# Tuning a minibinder against an ABC transporter ATPase

The target is an ABC transporter ATPase from Cytophagia.

Target sequence: MFISFDQITPGARLWVYQASRALTTAEASAIETAIRPALESWAAHGHPLLASAQVVNNRFLLLAVDEGAGLPSGCSIDSSVHTVQAIGQQLSRDGEPVDFMDRSATYLAADGSVQALPLPAIKAAVADGTLTPDTPVFNTLIKTKADYLSQWQVPAQSTWLKRYFFQTAVR

Starting binder sequence: MTVEELLKRLKEIDKESPHKSEYEIQYILQEDLADVDDEVIIEAIKRFNKHNGLVFEFDEEIGGAFLKYDKRKRLNQ

This is the structural model for those sequences.
Amino acid sequence: MFISFDQITPGARLWVYQASRALTTAEASAIETAIRPALESWAAHGHPLLASAQVVNNRFLLLAVDEGAGLPSGCSIDSSVHTVQAIGQQLSRDGEPVDFMDRSATYLAADGSVQALPLPAIKAAVADGTLTPDTPVFNTLIKTKADYLSQWQVPAQSTWLKRYFFQTAVR
Amino acid sequence: MTVEELLKRLKEIDKESPHKSEYEIQYILQEDLADVDDEVIIEAIKRFNKHNGLVFEFDEEIGGAFLKYDKRKRLNQ
Repeated sequence: MFISFDQITPGARLWVYQASRALTTAEASAIETAIRPALESWAAHGHPLLASAQVVNNRFLLLAVDEGAGLPSGCSIDSSVHTVQAIGQQLSRDGEPVDFMDRSATYLAADGSVQALPLPAIKAAVADGTLTPDTPVFNTLIKTKADYLSQWQVPAQSTWLKRYFFQTAVR
Repeated sequence: MTVEELLKRLKEIDKESPHKSEYEIQYILQEDLADVDDEVIIEAIKRFNKHNGLVFEFDEEIGGAFLKYDKRKRLNQ
């Protein structure tokens, strides 16, 4: 069952789908409209779930789910994956769909745009100083709405990116 | 984390994988491996793959930030 992102509990489970390119405001609105039917019918173990979705920073589709008190935890997002993939196909430009499972490192540039470093580019970006331990990055592995509200942008060293600053050897 | 501890963790993730999407598995791996040295990752997947086929792949250009997992090889238990 769909509810607004503002209304869903801070304890709701959060999943982040990162788009492979910047989205327009119109595309963000279309995504939120297109995902809604899947969220309205969402259930786990035969129980309806309260769910919400929001596109933020013209790049990220946030999916929030409240499993309710006393229900088994461990809700999987598998029921939404096909819907999100279909939406990405509908947003194709020049035959290239939007991939919502992009794993690039993303950060907010000085001009307010979201910049992305593909995984193979991260080592070079660290070496040339583009990415530092203190660089604010989008924290795409957060697990709850509460974490989104307080920890959406954090220093790179507070995320999975820390492996690139303190690899294996102590200098 | 030791090679033995990571190998145990990879076995747990693989056991749970029939009920999870590749997206969710990569979410788990990326978080779990964030503090693990590449040497430990390479050795653990070598041991895992020896008994299970080429399931996990390590890319030296990327490092341990993304561990390729082929879910399709697990469908015929």

All structures and binding outcomes here come from computed models of the complex, not from measurements.

## 1. Q30M

Would you call the binder swap Q30M beneficial, detrimental or neutral? Beneficial, by prediction. In helix 2, Q30 hydrogen-bonds to target R103 and rests against target L141 and W160. Methionine keeps only the W160 contact, but its flexible, nonpolar chain may suit that aromatic ring better than an amide does. Contacts also shift elsewhere, with binder Q26 meeting target R103 and binder E24 hydrogen-bonding to target W15. The swap is carried forward.

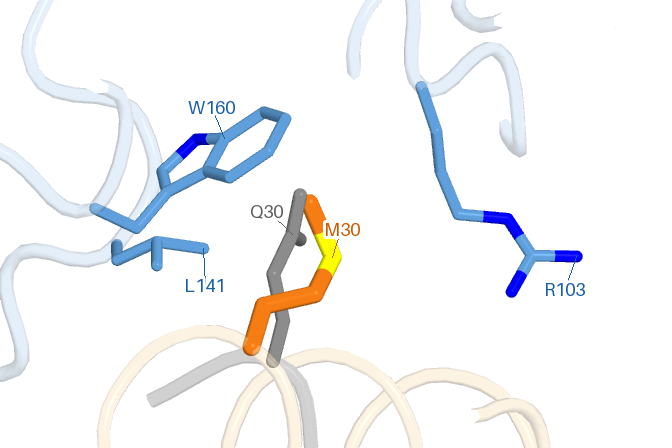
Q30M beside target R103, L141 and W160, with the old side chain gray, the new one orange and target residues blue. Throughout, dashed lines are the polar contacts of just the one model drawn; the discussion ignores those that don't recur across predictions.

## 2. Y23I and I41V

Does a mutant with Y23I and I41V bind more poorly than the best design so far, or at least as well? More poorly, the models say. Y23, in helix 2, hydrogen-bonds to the backbone of target V16 and lies against target Y17 and M101. Isoleucine, with neither ring nor hydroxyl, retains only M101. Binder I41, in helix 3, merely grazes target R163, and valine makes no lasting contact. Losing tyrosine is the likelier cause, though the swaps are not separated.

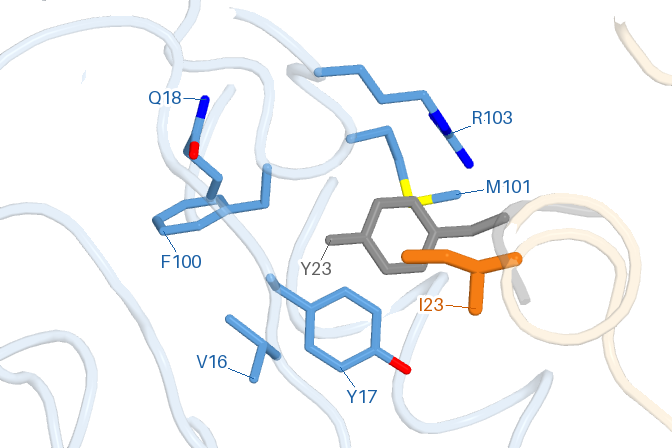
Y23I with target V16, Y17 and M101.

## 3. E61Y

Is E61Y good or bad for binding? Bad, according to the prediction. The binder's loop glutamate sits against target P120, whereas tyrosine only brushes target L119, P120 and K123. The ring apparently finds no snug seat. Some packing is gained elsewhere, but hydrogen bonds from binder E24 to target W15 and from the binder G63 backbone to target R163 disappear.

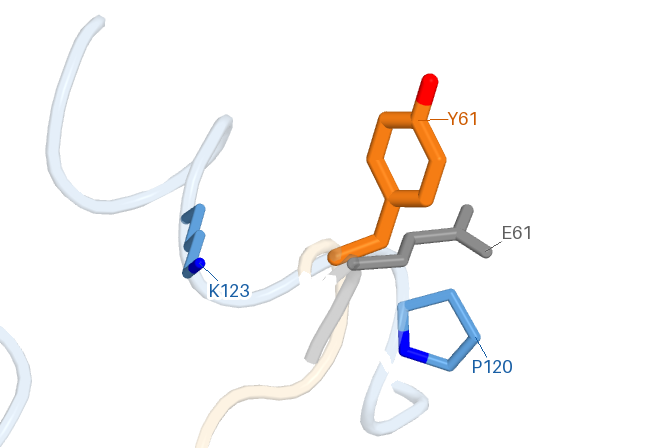
E61Y with target P120 and K123.

## 4. D37E and G64L

Do D37E and G64L together weaken or strengthen the binder's grip? They are predicted to strengthen it. In strand 2, G64 has no stable contact, while leucine reaches target L119 and W160. In the binder's loop, D37 forms a salt bridge with target R171, which glutamate gives up to skim target T168 and V170. Covering hydrophobic surface with leucine plausibly outweighs the lost bridge, although neither swap is tested alone. Both are carried forward.

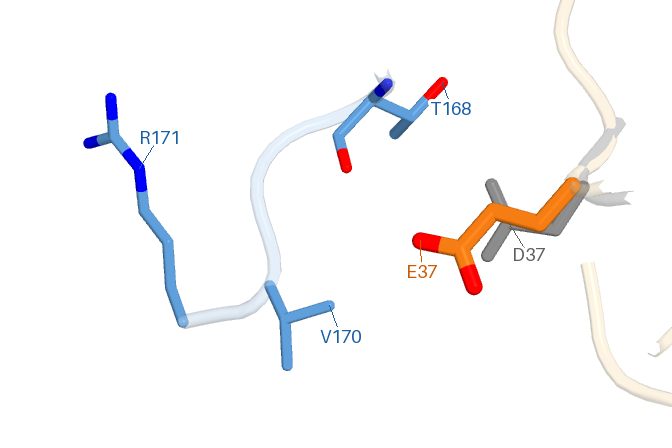
D37E with target T168, V170 and R171.

## 5. V36I

If we introduce V36I, does binding go down? No, predicted binding holds steady. This loop residue hydrogen-bonds to target R163 through its backbone, which isoleucine does just as valine does. The bond between binder E24 and target W15 drops out without evident cost. V36 stays.

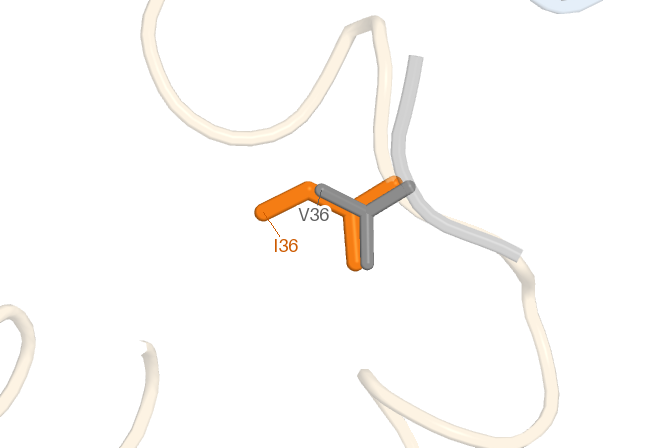
V36I, with no target residue near enough to draw.

## 6. A34S

Which word fits A34S: beneficial, detrimental or neutral? Neutral, as modelled. Alanine and serine both nestle against target W160 and K162 from helix 2, suggesting that either small side chain fits. Binder D35 loses its salt bridge to target K162, and binder E24 its bond to target W15, yet the outcome hardly moves. A34 stays.

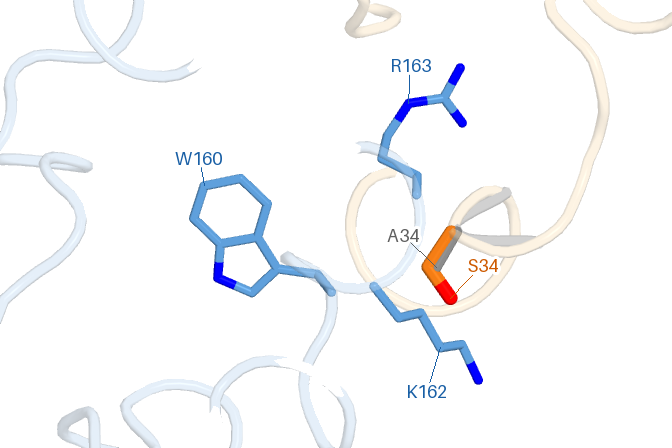
A34S with target W160, K162 and R163.

## 7. D38N and L64G

With D38N and L64G, does binding fall below that of the best design so far, or hold up? It is predicted to fall far below. In helix 3, asparagine reduces D38's salt bridge with target R163 to a hydrogen bond. In strand 2, glycine removes the packing against target L119 and W160. Losing either a charge pair or hydrophobic cover could hurt, and this mutant cannot divide the blame.

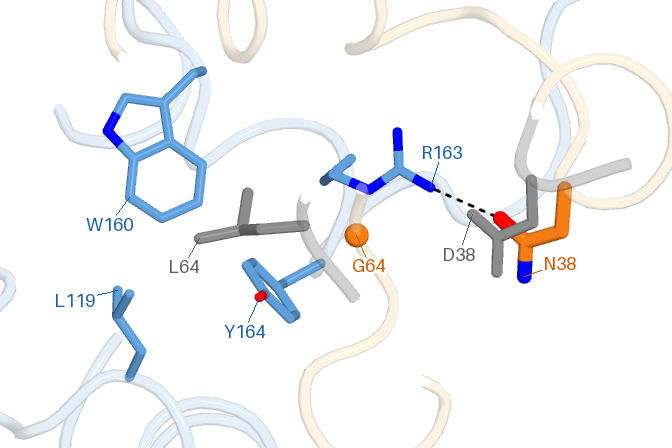
L64G and D38N with target L119, W160, R163 and Y164.

## 8. E24D

Good or bad for binding: E24D? Neither, in the models. From helix 2, E24 forms a salt bridge with target R13 and both touches and hydrogen-bonds to target W15. The shorter aspartate keeps only the hydrogen bond, along with its negative charge. A new bond from the binder V36 backbone to target Q167 may offset the losses. E24 stays.

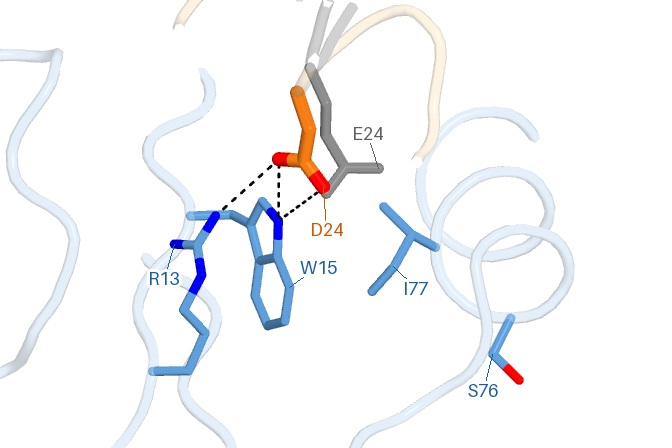
E24D with target R13 and W15.

## 9. Y23L and L64F

Would Y23L with L64F loosen or tighten the grip? Neither, as the computed grip is essentially unchanged. Leucine at binder position 23 loses the hydrogen bond to target V16 but still contacts target Y17 and M101. Isoleucine lost Y17, so that packing may matter more than the hydroxyl. Phenylalanine at binder position 64 stays on target W160 and trades target L119 for R163. The swaps could also be compensating for each other, and neither is kept.

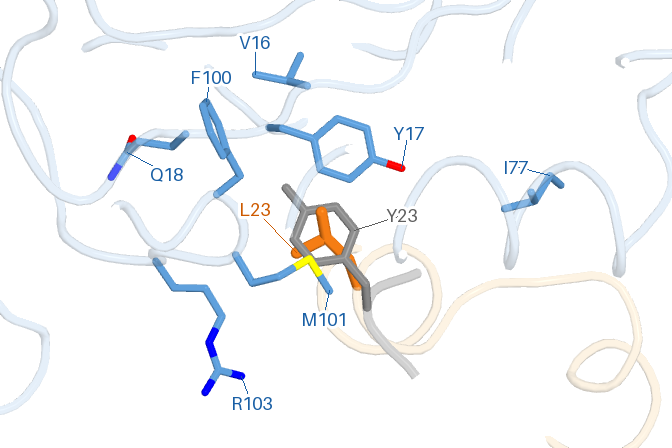
Y23L with target V16, Y17 and M101.

## 10. L33M

So if we make L33M, does binding drop? No, it is expected to stay level. This helix 2 residue bonds to target R163 through its backbone, and methionine preserves that bond, which probably explains the tolerance. L33 stays.

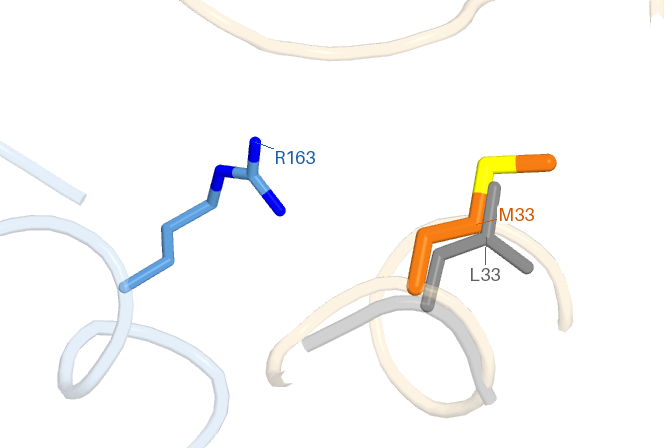
L33M with target R163.

## 11. A34W

Is A34W beneficial, detrimental or neutral? The prediction is detrimental. Tryptophan still touches target K162 and gains a backbone bond to target R163, but it loses alanine's contact with target W160. Binder D35 also parts from target K162. Since A34S broke that salt bridge harmlessly, excess bulk and the lost W160 contact seem the better explanation.

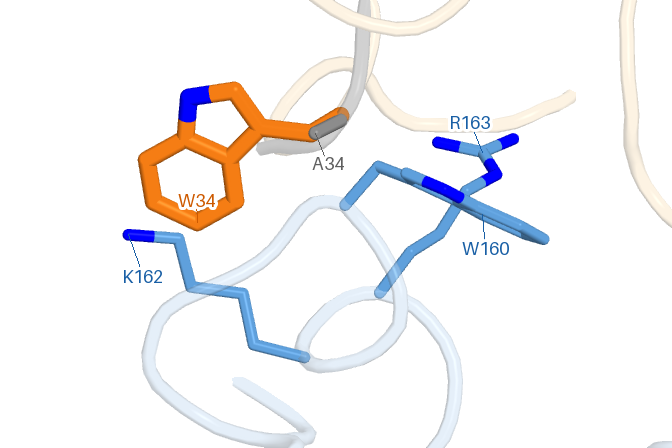
A34W with target W160, K162 and R163.

## 12. G63D and L64G

Is the G63D and L64G mutant a poorer binder than the best design so far, or at least its equal? It is predicted to be much poorer. In strand 2, aspartate adds a salt bridge to target K123 and a backbone bond to target R171, while binder E61 loses its backbone bond to K123. Glycine again gives up target L119 and W160. Both mutants containing L64G fare very badly, which points to the leucine's value without isolating it.

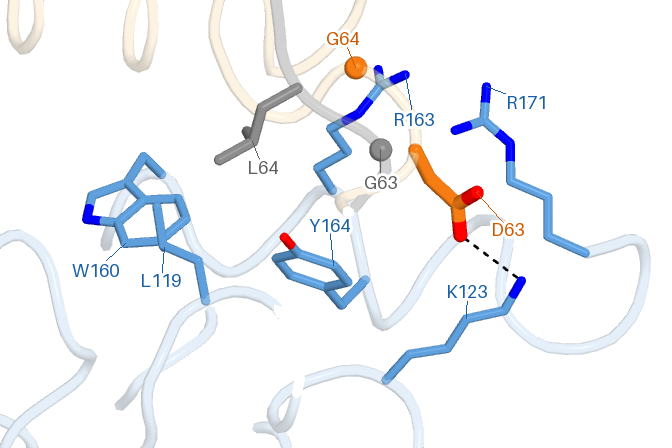
G63D and L64G with target L119, K123, W160, R163 and R171.

## 13. M30Y

Is M30Y good or bad for the interface? Bad, as computed. Tyrosine lies against target W160 just as methionine does. Elsewhere, binder L64 gains contact with target Y164, and binder D35 loses packing with target K162. These contacts do not explain the decline, though a rigid ring may adapt less readily than methionine.

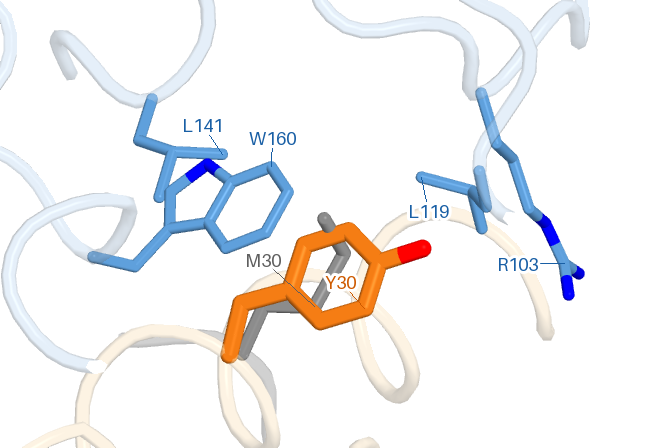
M30Y with target R103, L119, L141 and W160.

## 14. E24N

Does E24N weaken or strengthen the hold on the target? It weakens the predicted hold. Asparagine loses the salt bridge to target R13 and the hydrogen bond to target W15, which it now only grazes. The similarly sized aspartate was tolerated without that bridge, so the negative charge itself probably matters here.

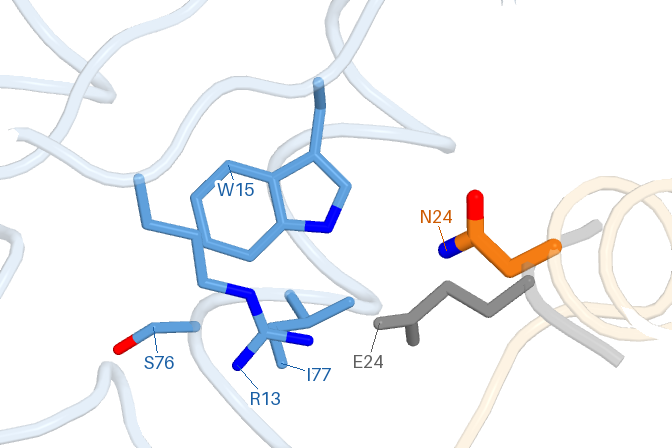
E24N with target R13 and W15.

## 15. I41E and I62L

If we introduce I41E and I62L, does binding go down? Yes, predicted binding drops sharply, and the models cannot place the binder reliably. Before the swaps, loop residue I62 sits against target L119 and P120, with its backbone bonded to target Y164, while I41 in helix 3 scarcely reaches target R163. Leucine might fit poorly, or the new charge might disturb the binder's fold, but there are no dependable new contacts to tell us.

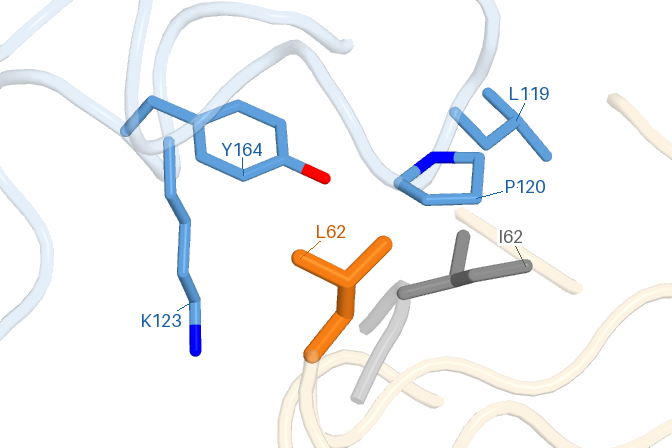
I62L with target L119, P120, K123 and Y164.

## 16. Y27N

How would you rate Y27N: beneficial, detrimental or neutral? Beneficial, the models say. In helix 2, Y27 leans on target L141. Asparagine keeps that contact and adds a hydrogen bond to target R103. A compact amide seems well suited to this spot, where it can accept a bond from arginine while still touching the hydrophobic neighbour. The swap is carried forward.

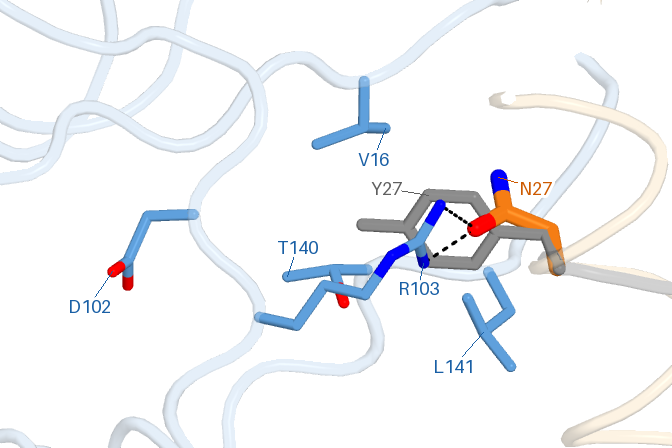
Y27N with target R103, T140 and L141.

## 17. L33Q and E60W

Do L33Q and E60W leave binding weaker than in the best design so far, or does it hold up? It is predicted to be far weaker. Binder L33 in helix 2 and E60 in a loop make backbone bonds to target R163 and K123, respectively. After the swaps, the binder shifts on the target and neither position keeps a stable contact. Binder Q26, E61 and F66 lose contacts too. Backbone bonds may depend on side chains that hold the binder in shape, though either swap could be responsible.

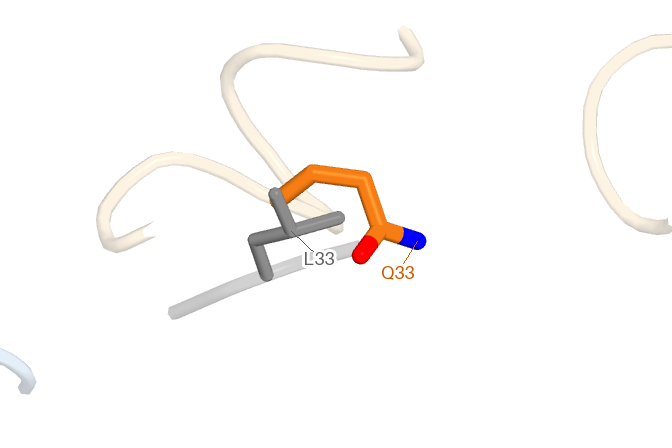
L33Q, with no target residue near enough to draw.

## The best design and what the target favors

The best design overall carries Q30M, D37E, G64L and Y27N. It is predicted to bind far better than the start, with a confidently modelled interface.

Final binder sequence: MTVEELLKRLKEIDKESPHKSEYEIQNILMEDLADVEDEVIIEAIKRFNKHNGLVFEFDEEIGLAFLKYDKRKRLNQ

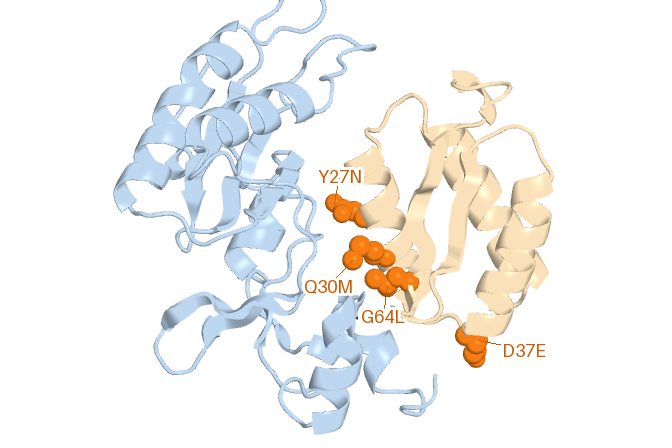
The final complex, with the target pale blue, the binder pale orange and side chains that differ from the start as orange spheres.

The predictions favor nonpolar cover over target L119, P120 and W160. On the binder, that means methionine rather than glutamine or tyrosine at 30, a small residue at 34, leucine or perhaps phenylalanine at 64, and probably isoleucine at 62. Binder position 23 appears to need a side chain that reaches both target Y17 and M101, as tyrosine and leucine do.

Around this patch, they favor polar partners for the target's basic residues: an acid at binder 24 near target R13, and asparagine at binder 27 for target R103. Binder E31, D35 and D38 pair with target K143, K162 and R163, though the D35 bridge looks dispensable. Backbone bonds to target R163 and K123 complete the interface, and conservative swaps at binder 33 and 36 are tolerated.

The models disfavor tryptophan at binder 34, tyrosine at 61 and asparagine at 24. On the less certain evidence of paired swaps, they also argue against glycine at 64, isoleucine at 23, and the combinations I41E with I62L and L33Q with E60W.